Designing a minibinder against an archaeal flavin reductase family protein

The target was an archaeal flavin reductase family protein: MESELMREVELSDARFLLYPKSVVLVTSKAGEKENVLSVAWHMPTSHEPPLVLISIAFHRFSHELIKKGGEFVINVPPKELLPAVELCGSVSGRSIDKFEKAGLTKIPSKKVSPPSIKECIAHVECRVVDSFITGDHEVFVGEVVYAQAEEGVFENGSFTLRERTPLLFLGGDEYTYCTERLESGR

The starting design was a 68-residue minibinder: RTFDMRNPADYEELSRLAAGMTAEEVIQVFKENVILEGEFEGGRDDTAADAAFIEFFRRARERERAAQ

Backbone model:
Amino acid sequence: MESELMREVELSDARFLLYPKSVVLVTSKAGEKENVLSVAWHMPTSHEPPLVLISIAFHRFSHELIKKGGEFVINVPPKELLPAVELCGSVSGRSIDKFEKAGLTKIPSKKVSPPSIKECIAHVECRVVDSFITGDHEVFVGEVVYAQAEEGVFENGSFTLRERTPLLFLGGDEYTYCTERLESGR
Amino acid sequence: RTFDMRNPADYEELSRLAAGMTAEEVIQVFKENVILEGEFEGGRDDTAADAAFIEFFRRARERERAAQ
């Protein structure tokens, strides 16, 4: 009945059919310049070596910093950082200090130069090992050189989803988060 | 000169100039001469600067493909 009815979607909206996606804060640094931007376009891409990728449009300030600095940190925000995620995604860092404006506290990363964000529940520190152009974006492939998660938030290979949970983006200025696990059949 | 893609006159002027630009030149002009309003990868492309970049870049790519 109604469940069998399909409707065409504009190609320009097709990517949102792959949502929800976790949204992260990516930090970058080149020389004395630092930036943070909101990224839903990230993906783990290899087990050995451990690789993740991010897709960054050429005109972003962070593109310049990642291209020159060769490093980035994926900071996983909890749901209560939604205002900071929205701010970091809504303004360019070329002319303002987004960390200060968003109330984000920089802390030293362990293996790379870009800062980590104290308020986030996980940090994945990456060194760029390859890149390639995909239309109007450049994909940066980073090898994971350090990873940490807030105590009690990540156990046995997954987020616990108790108090502090990752933020999910639905597209269209809407967000959600996970509240419970579904039981597996084993 | 700095362009604000929310200003129709700026949009029209840059659109005319971009007709003679390669895709790489479109990238450079947006990096250096356009007021940029957002940095959200995978979000909506709903700022005037993002929409303009996508369109001018697409047009440059089309011209380059047609030349091959």

The site centred on target strand residues L37 to V39, together with target F58, H59, R60 and the stretch from G89 to R94. The binder laid a loop against that strand, with its second and third helices alongside. All structures were computed, and every verdict on binding came from a prediction, with nothing measured. Each round modified the best design so far, called the parent sequence. Below, residues belong to the binder unless identified as the target's.

Round 1 tried E41→W and D46→N in the loop. E41 formed a salt bridge with target R60 and hydrogen bonds with target A57 and H137, while D46 sat near the like-charged target D173. The modelled interaction got weaker, and the binder could not be placed reliably. Losing the well-connected glutamate probably outweighed any relief of repulsion.

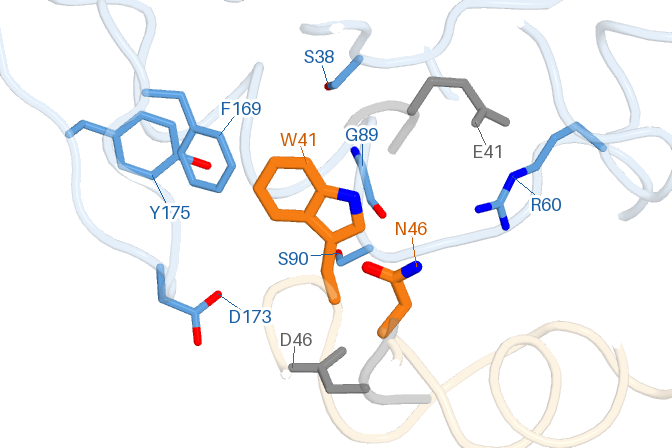
E41→W and D46→N overlaid on the parent's pose near target S38, R60 and D173, with old side chains gray, new ones orange and target residues blue. Each close-up shows one of several predicted models, with close polar atoms joined by dashes; the text follows the consensus of the predictions, so the two can differ.

Round 2 made K31→R in the second helix and I54→R in the third. K31 only grazed target F58, H59, H63 and R94, and I54 brushed target D136. The predicted interaction strengthened, and both changes were kept. R31 lay against target H59 and hydrogen-bonded to target H63, R94 and the backbone of target F58, whereas R54 remained peripheral. Arginine's reach and extra donors at position 31 seemed the likelier cause.

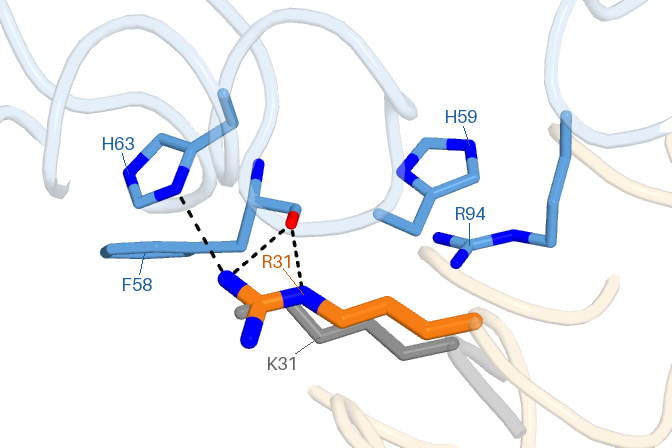
K31→R beside target F58, H59, H63 and R94.

Round 3 put two serines in the loop, G38→S and F40→S. The G38 backbone bonded to target R60, and F40 nestled among target V23, S38, G89 and F169. A weaker modelled interaction followed. Both serines added hydrogen bonds, but S40 reached neither target V23 nor F169, suggesting that polar contacts were a poor trade for buried aromatic surface.

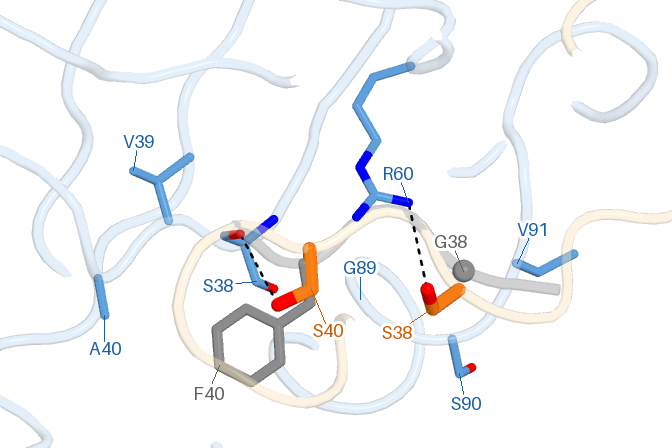
G38→S and F40→S near target S38, R60 and G89.

Round 4 combined E39→D, R44→Q and F57→L. E39 bonded to target N35 and K98 and reached the backbone of target F61 and G93. R44 touched target G172, and F57 leaned on target F58 and D136. The modelled interaction grew stronger, making this the parent sequence. D39 held on to target N35 and K98 and settled against target G89, giving up the more distant bonds. Q44 met target F16, and L57 retained target D136. The shorter acid may have fitted better, although it was not tested alone.

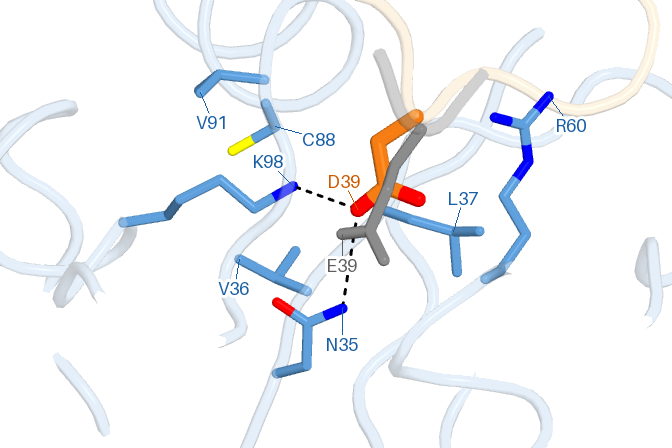
E39→D among target N35, L37, R60 and K98.

In round 5, D39→E lengthened the acid paired with target K98, and R54→V shortened a side chain resting on target D136. The predicted interaction became much weaker. E39 again reached the backbone of target F61 and G93, V54 still touched target D136, and F40 lost contact with target V39. Glutamate may have crowded the loop despite its extra hydrogen bonds, though the charge lost at position 54 could also have mattered.

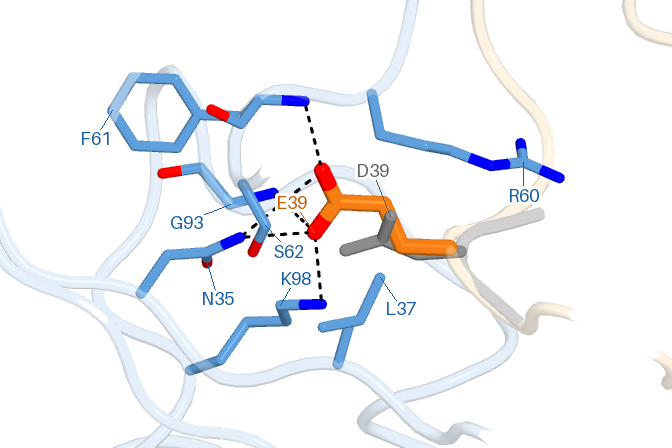
D39→E with target N35, F61, G93 and K98.

Round 6 introduced G38→Y, D39→E and G42→D. The backbones of G38 and G42 bonded to target R60 and Y19 respectively, and D39 engaged target N35 and K98. The modelled interaction weakened sharply, leaving no dependable pose. Glycine allows close approaches and unusual backbone angles, which this loop may have needed.

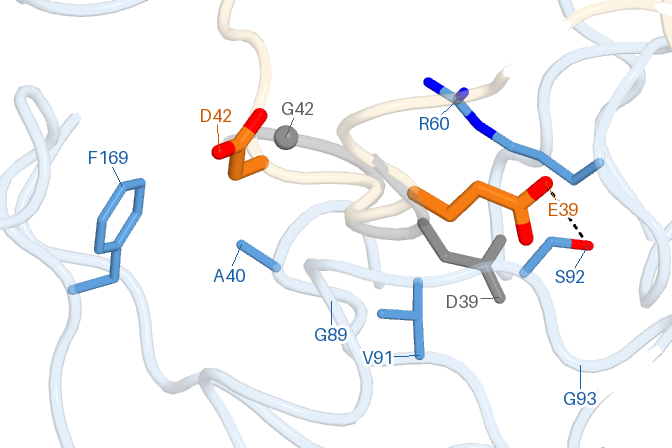
D39→E and G42→D near target A40, R60, G89 and F169.

Round 7 altered the third helix with A51→L, R59→L and R61→Q. Only R61 had a steady contact, a hydrogen bond to the backbone of target G135. The computed interaction came out stronger, and all three were carried forward. Neither leucine engaged the target consistently, and Q61 merely skimmed target G135. Elsewhere, L36 gained a backbone hydrogen bond with target S92, and Q44 bonded to target D173. The changed residues' own contacts did not explain the gain.

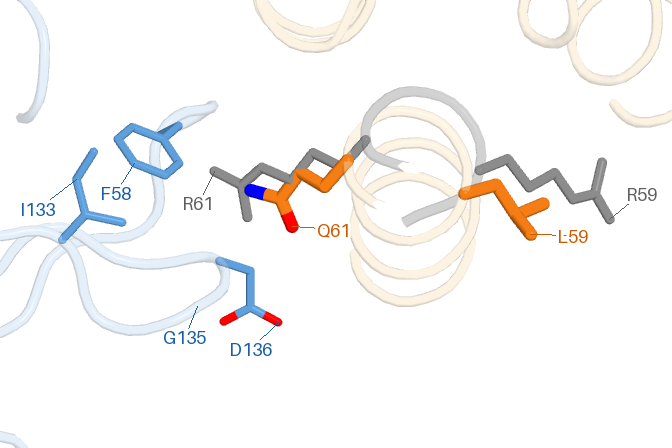
R61→Q and R59→L with target F58, I133, G135 and D136.

Round 8 tested I27→F, R31→Q and Q44→Y. I27 rested on target F58, R31 had partners including target H63 and E64, and Q44 bonded to target D173. The result was a far weaker modelled interaction. F27 kept its contact and Y44 found target G89, F169 and Y175, but Q31 lost target H63 and E64. That loss was a plausible cause, as was crowding by the new rings.

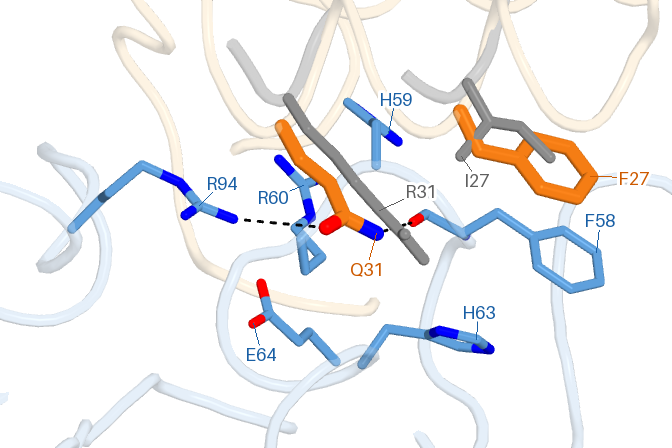
R31→Q and I27→F beside target F58, H59, H63 and E64.

Round 9 paired F40→H with E41→I, replacing the ring against target V23 and F169 and the acid bonded to target R60 and H137. The predicted interaction was much weaker, and no trustworthy placement emerged. Histidine is more polar than phenylalanine and isoleucine cannot form a salt bridge, so both probably mismatched their surroundings.

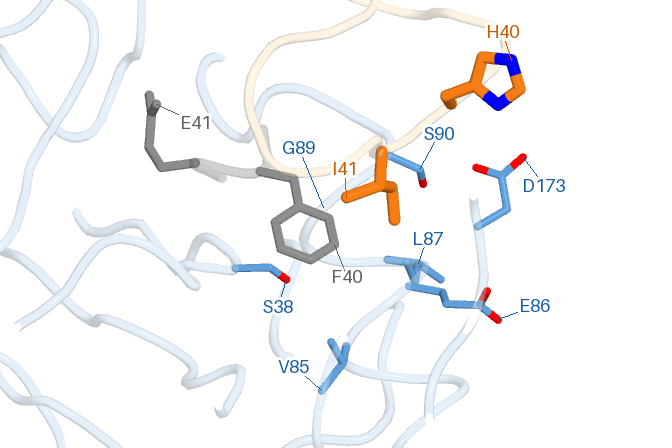
F40→H and E41→I overlaid on the parent's pose near target S38, E86, G89 and D173.

Round 10 changed three loop acids through D39→E, E41→D and D45→S. Their salt bridges ran to target K98, R60 and R15 respectively. The modelled interaction lost a great deal of strength. E39 no longer bonded to target N35 or S38, D41 kept its polar partners but lost target V39, and S45 scarcely reached target R15. The cost may have been spread across the loop.

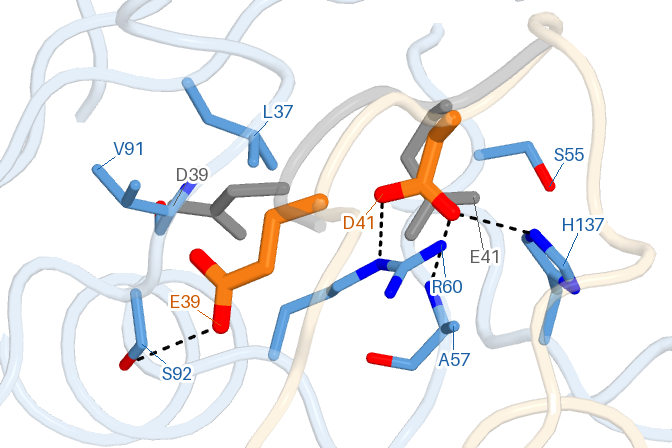
D39→E and E41→D among target L37, A57, R60, S92 and H137.

Round 11 brought L36→N and R54→Q. L36 lay against target H59 and shared a backbone bond with target S92, while R54 touched target D136. The predicted interaction weakened. Both replacements made only glancing contact, and D46 lost a salt bridge to target R15. The amides apparently covered these surfaces less well.

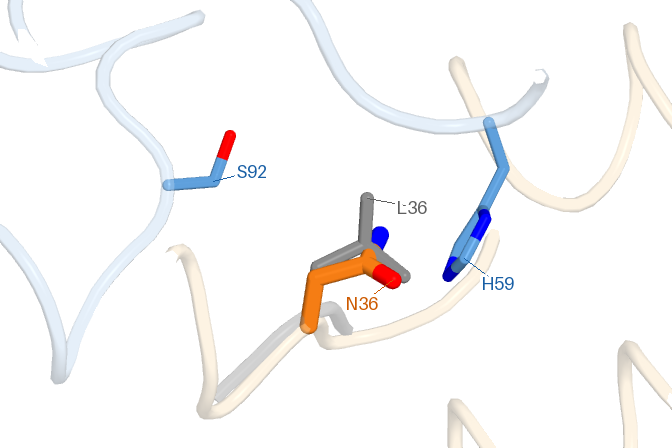
L36→N beside target H59 and S92.

Round 12 made R31→K and F53→L. R31 bonded to target F58, H63, E64 and R94, and F53 covered target F58 and H59. In the model, the interaction became far weaker. K31 preserved the salt bridge to target E64 but not the hydrogen bonds, and L53 lost target F58. New salt bridges elsewhere did not compensate, suggesting that this patch needed shape and hydrogen bonding as well as charge.

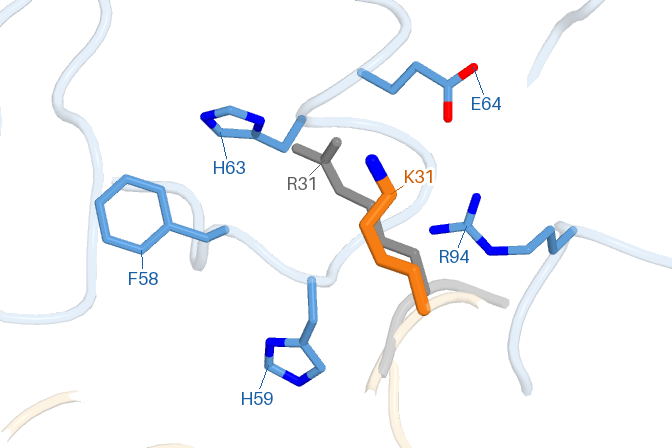
R31→K with target F58, H59, H63, E64 and R94.

Round 13 applied D39→E, E41→D and Q44→R to residues bonded to target K98, R60 and D173 respectively. This gave a weaker computed interaction. R44 formed salt bridges with target E86 and D173, but D41 lost target V39 and L36 lost its backbone bond to target S92. The new charge pairs may have partly offset a poorer fit of the two acids.

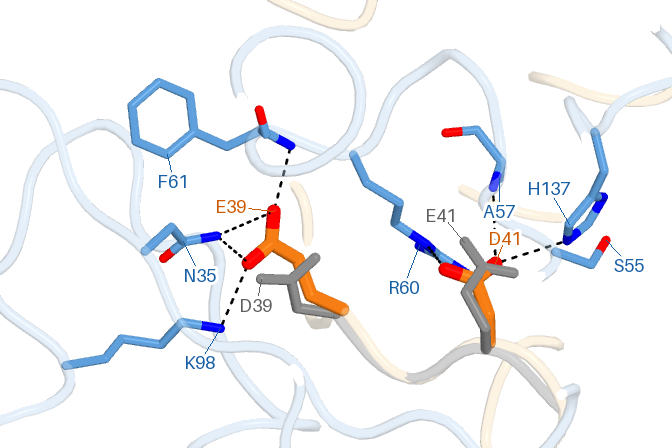
D39→E and E41→D near target N35, R60, K98 and H137.

Round 14 consisted of G38→P, G42→D and L57→F. The glycines made backbone bonds to target R60 and Y19, and L57 touched target F58 and D136. The modelled interaction weakened greatly, and the binder's position was uncertain. As in round 6, replacing both glycines may have distorted the loop, although neither change was isolated.

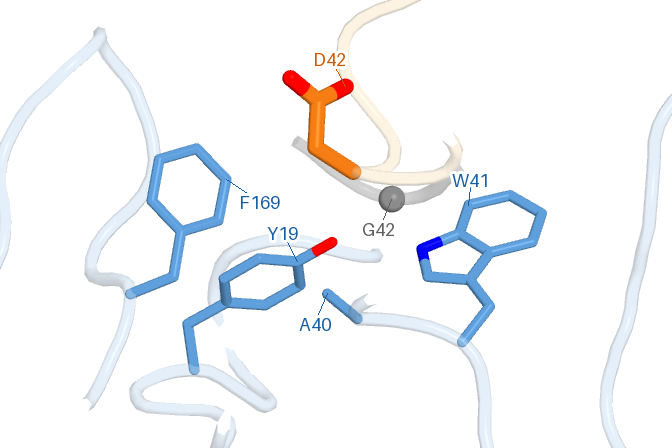
G42→D near target Y19, A40, W41 and F169.

Round 15 joined L36→N, D39→E and E41→D. L36 contacted target H59 and S92, and both acids paired their backbones with target S38. The predicted interaction proved much weaker. That pairing survived, but N36 hardly met the target, D41 again lost target V39, and R31 lost its salt bridge to target E64. Conserving the charges did not appear sufficient to conserve the fit.

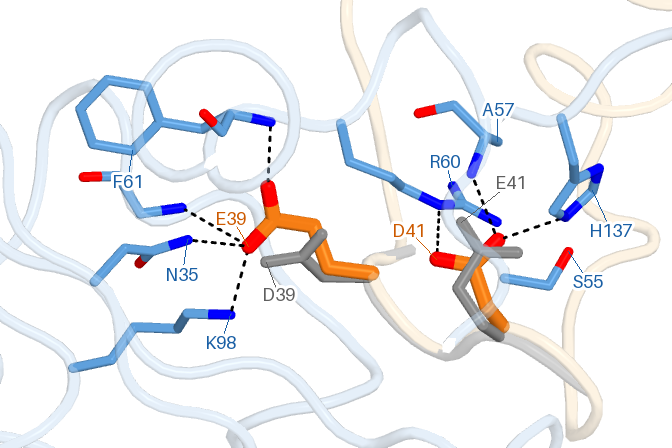
D39→E and E41→D with target N35, A57, R60, G93 and K98.

Round 16 tried F40→S and D50→K. F40 sat against target V23 and F169, while D50, in the third helix, bonded to target H59 and R60. The modelled interaction got far weaker, with no credible pose. Round 3 had retained a pose with S40, so a positive charge facing target R60 probably added to the damage, though the parent sequences differed.

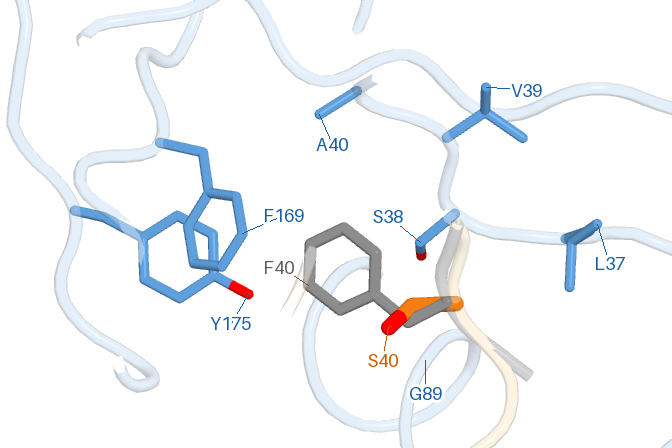
F40→S among target S38, G89, F169 and Y175.

The best design came from round 7, with a modelled interaction far stronger than the start's and a confidently predicted interface. It carried K31→R, E39→D, R44→Q, A51→L, I54→R, F57→L, R59→L and R61→Q.

Its sequence was: RTFDMRNPADYEELSRLAAGMTAEEVIQVFRENVILEGDFEGGQDDTAADLAFREFLRLAQERERAAQ

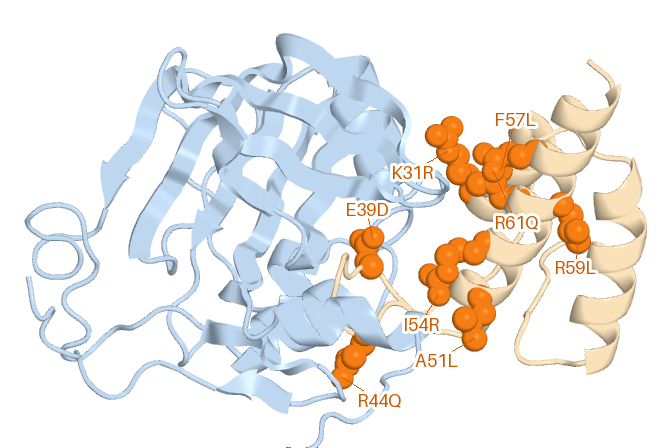
The final complex, with the target pale blue, the binder pale orange and side chains that differ from the start as orange spheres.

The predictions favored a loop paired with the target backbone around S38, carrying a short acid at 39 for target N35 and K98, phenylalanine at 40 for target V23 and F169, and a longer acid at 41 for target R60 and H137, flanked by glycines at 38 and 42. Around it, they favored arginine at 31, hydrophobic side chains at 27, 36, 53 and 57 over target F58 and H59, and acids at 45, 46 and 50 facing target R15 and R60. They disfavored variants that replaced the glycines, swapped the acids' lengths, made 36 or 40 polar, or reversed the charge at 50. Because every round combined changes, each single-position preference remained an inference.